Target, the WSC domain-containing protein from Cnidaria (the sequence may be one domain of it): MRIEDLSVGVEYNSLGCFKDGTPQALPLLLKSFRGNIDWTDMTKIVRACAEIAKERGLPVFGIQYYGECWSGLDAENTYNKYGPSGNCWNGVGKEKTNYVYKI

Starting binder, a nanobody: QVKLEESGGGLVQAGRSLRLSCAASEHLSSLYAMGWFRQAPGKERESVAVIYFNGGSISYADSVKGRFTISRDNAKKTLYLQMNSLKPEDTAVYYCAALSKRPSLGVSWGQGTQVTVSS

Folding the sequences together gives this model.
């Protein structure tokens, strides 16, 4: 196997778990994966969202409601505006909560 | 592709003001958001001020709150950044960015305008 045959996914880091509110902290829905979640490996949702966010040129994204991929042009400044939360699970946010990442 | 053209940069003494302009090739109603970003030498590009057109909400970086004001003129398809009480740490290339409502487009960027603040 030649070294150039190795694939490299999008790299990203956790920023943490944050409340959402009205108006939303991350107001752009990039994609919903609900109905197609592999509940045994939530990193698949996170990687898929990261790829979409990178493709759109949006370096900060979050996962809400287990499988909703959200972002925004100012996500870097707004992701934490409603404060931290414990309402996340396995690297994704539950209802009205974002688990946030930076590419 | 949305085309963006910044203007209004230059050399200015600390404590003074500048106004940046960004002319867009499309009516602002075709966009979710526009904003100003900046990049100082050796640093990552950072968000300065963003407006979301669907609700009119505006956000600012903490470092510029109270000093910078984002605004727009829909008829002229132009975004503005009023920069008051400028500091040497505001020195950077300032970029205009736009996020189209068309989902196939990524964020569009202008070429940038240099702002240099001397002490």
């Amino acid at each position: 196997m030649r070294i150039e045959d190795l694939s490299v996914g999008v790299e990203y880091n956790s920023l943490g778990c944050f409340k959402d509110g009205t108006p939303q902290a991350l107001p752009l829905l990039l994609k919903s994966f609900r109905g197609n979640i592999d509940w045994t490996d939530m990193t698949k949702i996170v990687r898929a969202c990261a790829e979409i966010a990178k493709e759109r040129g949006l370096p900060v994204f979050g996962i809400q409601y287990y499988g909703e991929c959200w972002s925004g042009l100012d996500a870097e400044n707004t992701y934490n505006k409603y404060g931290p939360s414990g309402n996340c699970w396995n690297g994704v946010g539950k209802e009205k909560t974002n688990y946030v990442y930076k590419i | 592709q949305v085309k963006l053209e910044e203007s209004g940069g230059g050399l200015v003494q600390a404590g003074r003001s500048l106004r940046l302009s960004c002319a867009a090739s499309e009516h602002l109603s075709s966009l979710y958001a526009m904003g100003w970003f900046r990049q100082a030498p050796g640093k990552e590009r950072e968000s300065v001020a963003v407006i979301y057109f669907n609700g009119g909400s505006i956000s600012y970086a903490d470092s510029v709150k109270g000093r910078f004001t984002i605004s727009r003129d829909n008829a002229k398809k132009t975004l503005y950044l009023q920069m008051n009480s400028l500091k040497p740490e505001d020195t950077a290339v300032y970029y205009c960015a736009a996020l189209s409502k068309r989902p196939s487009l990524g964020v569009s960027w202008g070429q940038g305008t240099q702002v240099t603040v001397s002490s």

A structure prediction model produced every structure and binding outcome described here; none was measured in a laboratory.

**Step 1: P103D + G106P**

Both mutations sit in CDR3 of the binder (residues are counted sequentially along each chain). In the starting design, the parent for this step, P103 makes a backbone hydrogen bond to the target's R56, and G106 lies lightly against the target's E55 and R56. How does P103D + G106P change affinity for the target?

It probably raises it, so the double mutant becomes the parent. D103 now has only slight contact with R56, while P106 packs against it. Nearby, the binder's Y52 gains a hydrogen bond to the target's D74 and S47 loses one. A negative charge near R56 plausibly helps, but the two mutations arrive together and the credit cannot be divided.

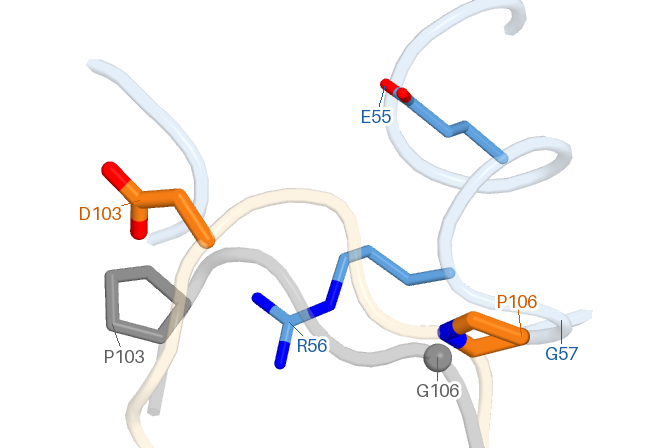
Close-up of P103D and G106P, with the old side chains gray, the new ones orange and the target's E55, R56 and G57 blue. Dashes in these pictures mark polar contacts in a single prediction; the discussion ignores those that don't recur across predictions.

**Step 2: A33G + Y52I**

A33, in CDR1, packs on the target's L73. Y52, in CDR2, packs on the target's P27, G72, L73 and D74; its side chain also hydrogen-bonds to the backbone of L73 and D74, with a further hydrogen bond to D74. Compare the A33G + Y52I variant with the parent: which is predicted to bind more tightly?

The parent, by a large margin, and it stays. The model finds no arrangement of the variant that it trusts, so there are no new contacts to read. Isoleucine cannot make a tyrosine's side-chain hydrogen bonds, which may be much of the problem, though A33G could contribute.

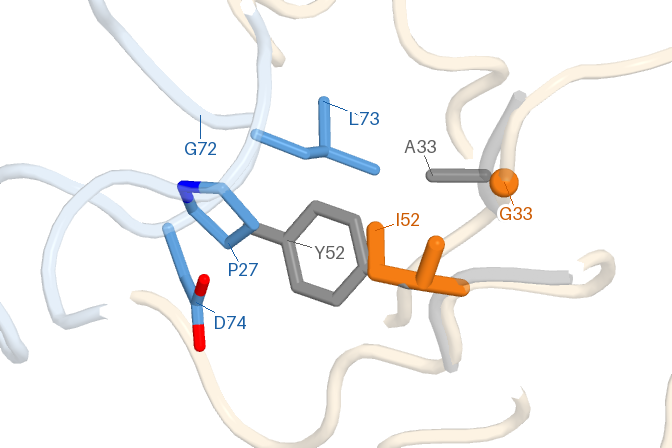
Close-up of A33G and Y52I, the variant laid onto the earlier design's pose, with the target's P27, G72, L73 and D74.

**Step 3: G35R**

G35 belongs to CDR1 and only grazes the target's L73. With arginine there instead, does the binder become less sticky toward the target?

Yes, much less sticky, according to the prediction, and the parent is kept. No reliable pose emerges for the variant. The likely reason is size and charge: glycine has no side chain, and arginine brings a long, positively charged one to a spot beside a greasy leucine.

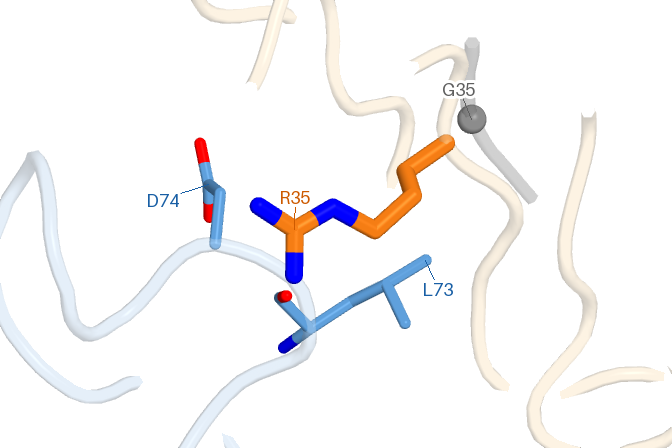
Close-up of G35R, the variant laid onto the earlier design's pose, with the target's L73 and D74.

**Step 4: L99N**

L99, in CDR3, packs on the target's L28, one greasy side chain against another. If asparagine takes its place, does the binder hold onto the target any differently?

Yes, it is predicted to lose its hold badly, and the parent carries on unchanged. The model no longer commits to a binding pose, so N99 has no contacts worth listing. Asparagine is polar, and it probably makes a poor partner for leucine.

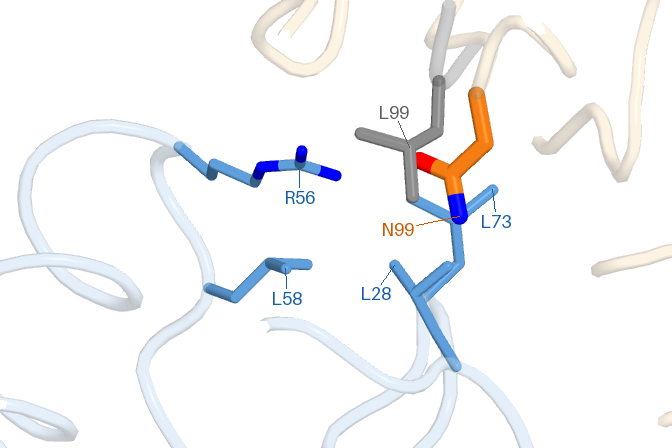
Close-up of L99N, with the target's L28, R56, L58 and L73.

**Step 5: Y52V + R102Y**

Y52 still has the packing and hydrogen bonds described in step 2. R102, in CDR3, reaches the target's R56 through a backbone hydrogen bond, not through its side chain. Is the Y52V + R102Y variant worse at binding the target than the parent?

Yes, the prediction makes it far worse, and the parent stays. Neither new residue can be placed with confidence. Valine, like isoleucine in step 2, lacks the hydroxyl and the ring of tyrosine, a plausible cause of the loss. R102Y was changed at the same time, however, so its share is unknown.

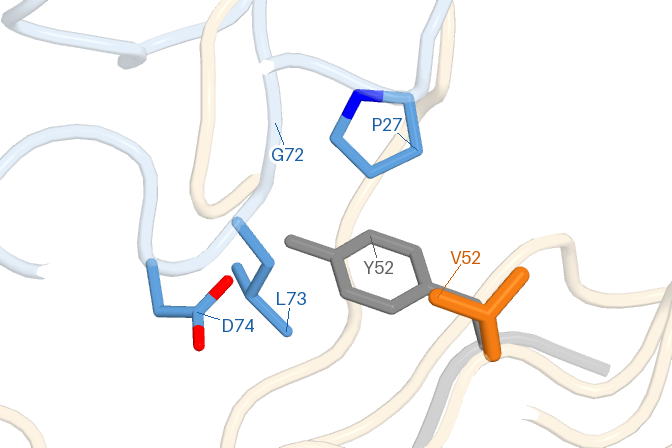
Close-up of Y52V, the variant laid onto the earlier design's pose, with the target's P27, G72, L73 and D74.

**Step 6: L99A + S104T**

L99 packs on the target's L28, and its CDR3 neighbor S104 packs on the target's E55. How does L99A + S104T change affinity for the target?

It probably lowers it, and by a lot; the parent remains. A99 keeps no lasting contact with the target, and T104 has left E55 for a faint touch on R56. Alanine is hydrophobic but small, so it may simply be too short to replace leucine here. S104T could also play a part.

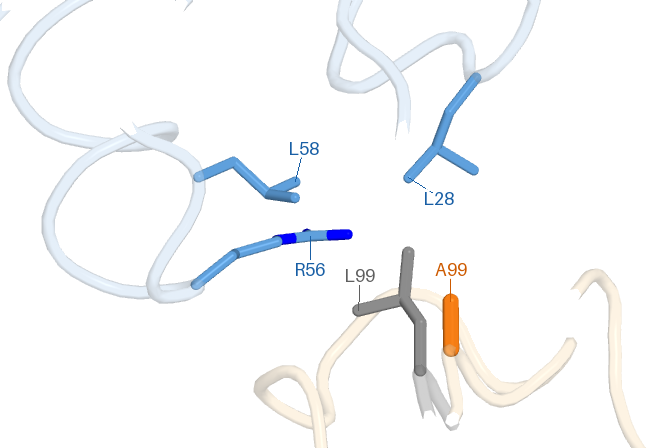
Close-up of L99A, with the target's L28, R56 and L58.

**Step 7: G55V + P106G**

G55, in CDR2, has no lasting contact with the target. P106 packs on the target's R56, and P106G restores the glycine of the starting design. Compare the G55V + P106G variant with the parent: which is predicted to bind the target more tightly?

The variant, and it becomes the parent. V55 just reaches the target's P27, and G106 returns to light contact with E55 and R56. N54, next to V55, gains a hydrogen bond to the backbone of P27. A small greasy side chain near a proline is a reasonable fit, but the pair was tested only together.

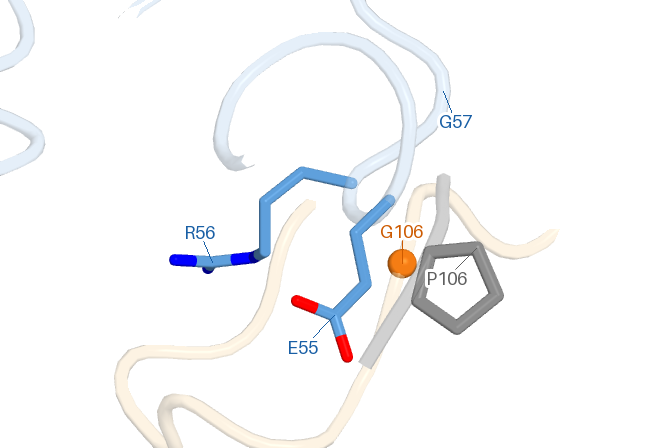
Close-up of P106G, with the target's E55, R56 and G57.

**Step 8: L28M**

The binder has an L28 of its own, in CDR1, not to be confused with the target's L28. It has no lasting contact with the target. With L28M, does the binder become less sticky toward the target?

No, it is predicted to be about equally sticky, and the parent is retained. M28 does not touch the target either. Swapping one hydrophobic side chain for another away from the interface would be expected to matter little.

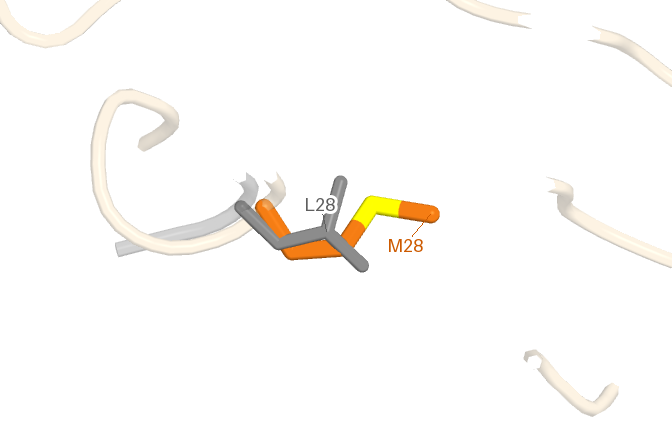
Close-up of L28M; no target residue is close enough to be drawn.

**Step 9: Y32L**

Y32, in CDR1, packs on the target's L28. If leucine replaces this tyrosine, does the binder hold onto the target any differently?

Yes, it is predicted to hold on better, and the Y32L variant becomes the parent. L32 still packs on L28. Elsewhere, the backbone of R102 gains a hydrogen bond to the target's R56, while Y52 gives up its packing on L73 and D74. Leucine against leucine is a good hydrophobic match, which may be why the ring is not missed. This mutation was made alone, so the predicted gain belongs to it.

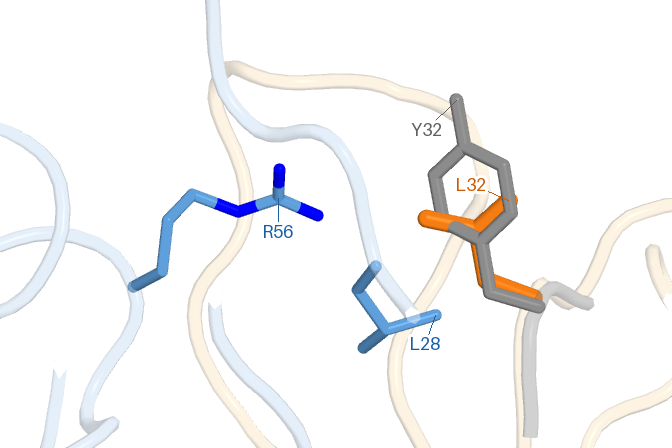
Close-up of Y32L, with the target's L28 and R56.

**Step 10: L32I + Y52W**

L32 packs on the target's L28. Y52 now packs on the target's P27, L28 and G72, and keeps its side-chain hydrogen bonds to the backbone of L73 and D74, plus the one to D74. Is the L32I + Y52W variant worse at binding the target than the parent?

Yes, far worse by prediction, so the parent stands. The variant yields no pose to rely on. Tryptophan is aromatic but larger than tyrosine and has no hydroxyl, so it may fail on either count. L32I clouds the reading.

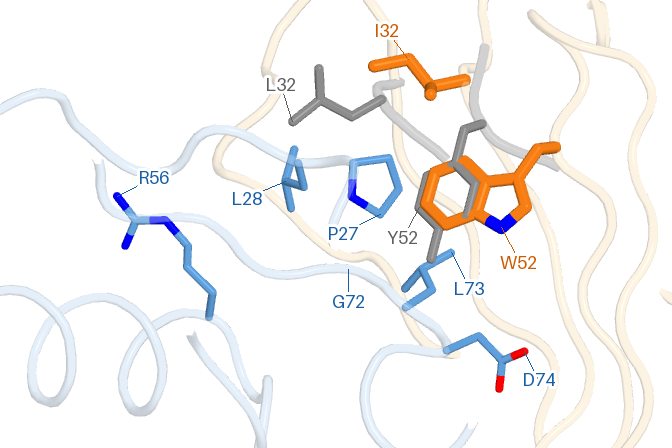
Close-up of L32I and Y52W, with the target's P27, L28, R56, G72, L73 and D74.

**Step 11: L32I + V50T**

L32 packs on the target's L28, and V50, in CDR2, packs on the target's L73 and D74. How does L32I + V50T change affinity for the target?

It probably lowers it sharply, and the parent is unchanged. T50 packs where V50 did, but I32 has only weak contact with L28 and R56. Y52 loses its packing on L28 and its hydrogen bond to the backbone of D74, and L99 no longer packs on R56. Threonine is more polar than valine, which may suit L73 less, but which mutation does the damage is not settled.

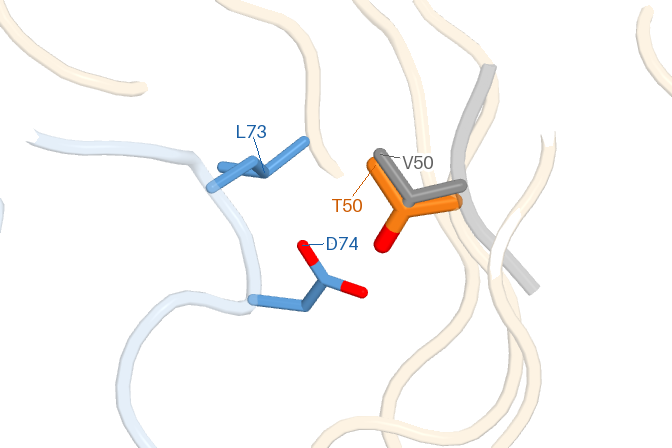
Close-up of V50T, with the target's L73 and D74.

**Step 12: L32I + S59D**

L32 is paired with the target's L28, as before. S59, in CDR2, hydrogen-bonds to the target's D74. Compare the L32I + S59D variant with the parent: which is predicted to bind the target more tightly?

The parent, plainly, and it is kept. I32 does pack on L28 this time. D59 forms a salt bridge with the target's K81, but it also sits close to D74, another negative charge. That repulsion may outweigh the salt bridge, though L32I could share the blame. Y52 regains packing on L73, while S47 loses its packing on D74.

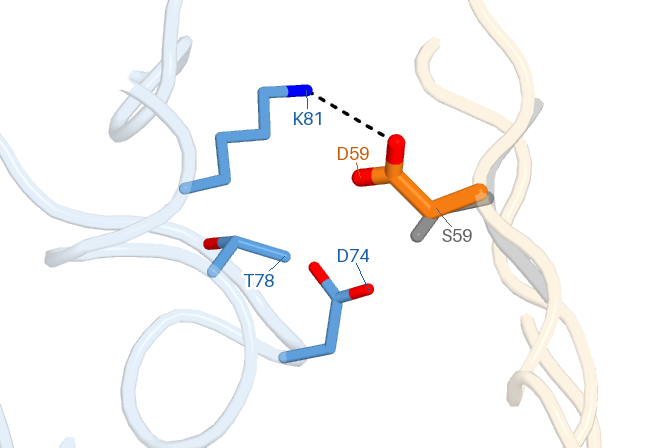
Close-up of S59D, with the target's D74, T78 and K81.

**Step 13: R102Q**

R102 meets the target's R56 through a backbone hydrogen bond. With R102Q, does the binder become less sticky toward the target?

No, it is predicted to be about as sticky as before, and the parent stays. Q102 makes the same backbone hydrogen bond. Since the contact does not depend on the side chain, losing arginine's charge would be expected to cost little.

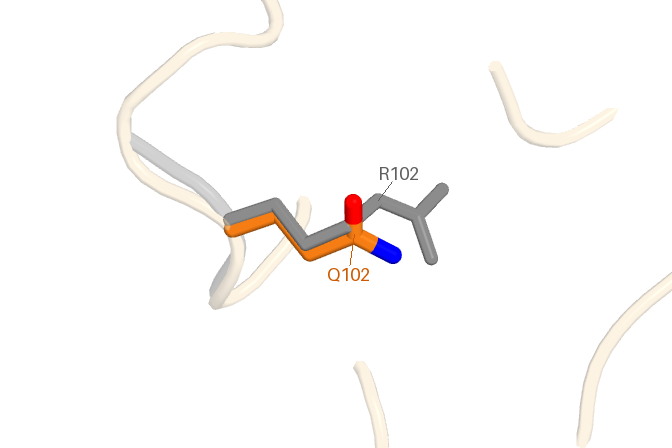
Close-up of R102Q; no target residue is close enough to be drawn.

**Step 14: Y52E**

Y52 has the packing and hydrogen bonds listed in step 10. If glutamate replaces it, does the binder hold onto the target any differently?

Yes, it is predicted to lose much of its hold, and the parent remains. E52 still packs on P27 and hydrogen-bonds to the backbone of L73, but its contacts with L28, G72 and D74 are gone. S47 gains a hydrogen bond to D74 and V55 packs on P27, yet S47 loses its bond to N77 and L99 its packing on R56. Glutamate lacks the ring and brings a negative charge toward D74, a likely source of trouble.

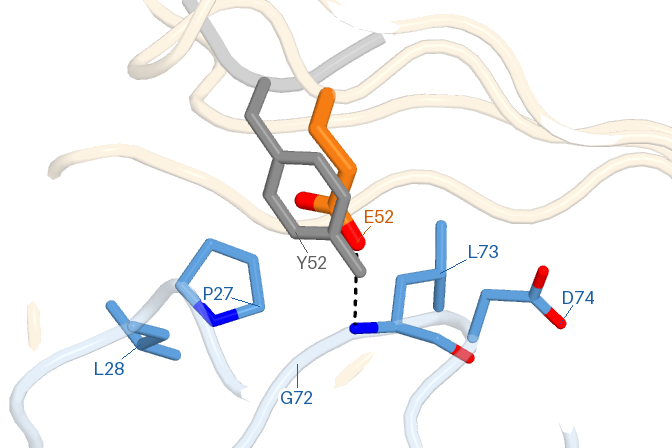
Close-up of Y52E, with the target's P27, L28, G72, L73 and D74.

**Step 15: N54F + D103E**

N54, in CDR2, lightly touches the target's P27 and L28, and D103 does the same to the target's R56. Is the N54F + D103E variant worse at binding the target than the parent?

No, it is predicted to be roughly equivalent, and the parent stays in place. F54 has no lasting contact, and E103 touches R56 as faintly as D103 did. D103E preserves the negative charge, and both positions had little contact to lose.

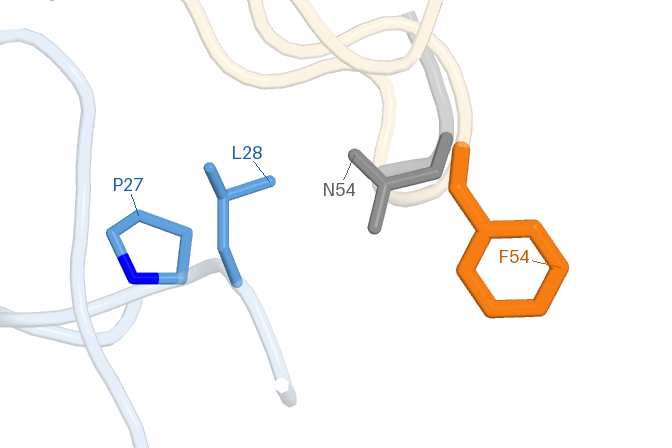
Close-up of N54F, with the target's P27 and L28.

**Step 16: Y52F**

This mutation removes only the hydroxyl from Y52 and keeps the ring. Before it, the side chain both packs and hydrogen-bonds, as in step 10. How does Y52F change affinity for the target?

It probably lowers it greatly, and the parent is kept. The model gives no dependable pose. Because the two side chains differ by just that hydroxyl, the hydrogen bonds it allows are probably essential here; the ring alone does not seem to be enough.

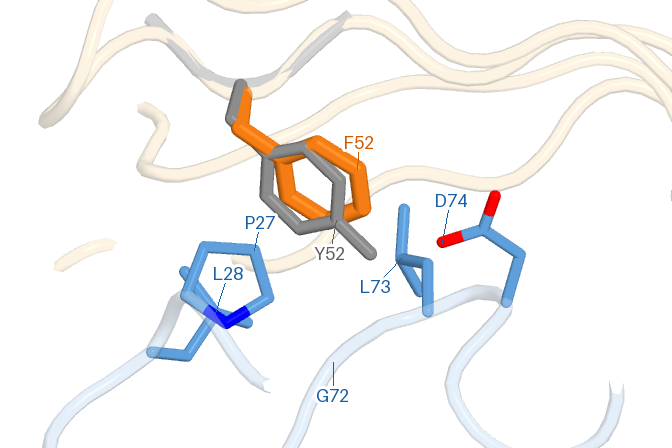
Close-up of Y52F, the variant laid onto the earlier design's pose, with the target's P27, L28, G72, L73 and D74.

**Step 17: V50R**

V50 packs on the target's L73 and D74. Compare the V50R variant with the parent: which is predicted to bind the target more tightly?

The parent, plainly, and it stays. R50 keeps the packing and adds a salt bridge with D74, which sounds like an improvement. But Y52 loses its hydrogen bonds to D74 and its backbone, and S47 loses the one to N77. The larger, charged side chain probably disturbs these neighbors, and one salt bridge does not appear to pay for that.

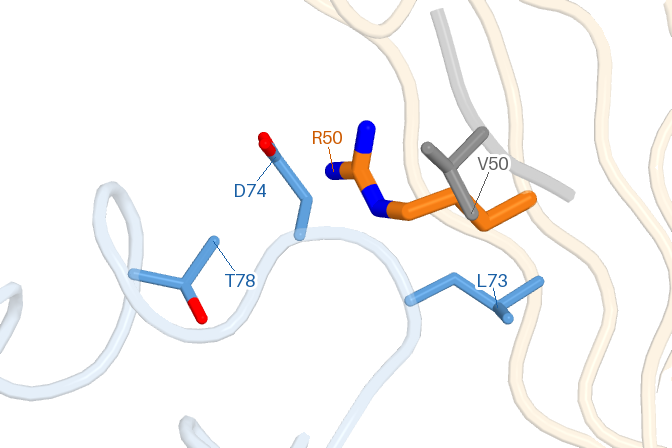
Close-up of V50R, with the target's L73, D74 and T78.

The best design overall is the parent from step 9. It differs from the starting design by Y32L, G55V and P103D, and it is predicted to bind far better than that design.

Final design: QVKLEESGGGLVQAGRSLRLSCAASEHLSSLLAMGWFRQAPGKERESVAVIYFNVGSISYADSVKGRFTISRDNAKKTLYLQMNSLKPEDTAVYYCAALSKRDSLGVSWGQGTQVTVSS

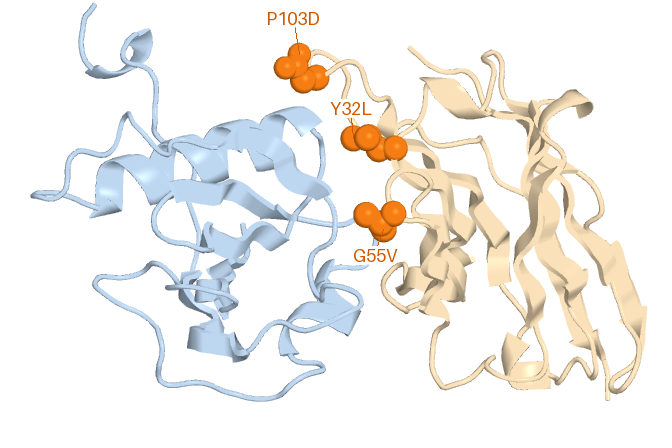
The whole final complex, with the target pale blue, the binder pale orange, and the side chains that differ from the start as orange spheres.

**What this target wants from a binder**

The predictions favor a tyrosine at 52 above all. Isoleucine, valine, tryptophan, glutamate and phenylalanine all fare far worse there, and the last two were tested alone. The position seems to need both a ring, to pack beside P27, and a hydroxyl, to hydrogen-bond around L73 and D74.

Around it, the target's L28 and L73 favor hydrophobic neighbors. Leucine suits position 32 better than tyrosine; isoleucine there never appears in a successful variant, but it was never tested alone. Leucine also suits 99, where asparagine fails and alanine, tested with S104T, does too. Valine is the best choice seen at 50, and position 35 favors glycine over arginine.

The target's R56 is held largely by the CDR3 backbone, at S100, R102, L105 and V107, so the side chain at 102 can vary, at least to glutamine. An acidic residue at 103 is compatible with the best predictions, though its own benefit was never isolated.

Near the target's D74, the predictions favor uncharged hydrogen-bonding side chains such as Y52 and S59. Avoid negative charge there: glutamate at 52 does badly, and aspartate at 59 does too, though alongside L32I. Be wary as well of adding a positive charge to capture D74 if it disturbs the hydrogen bonds already in place.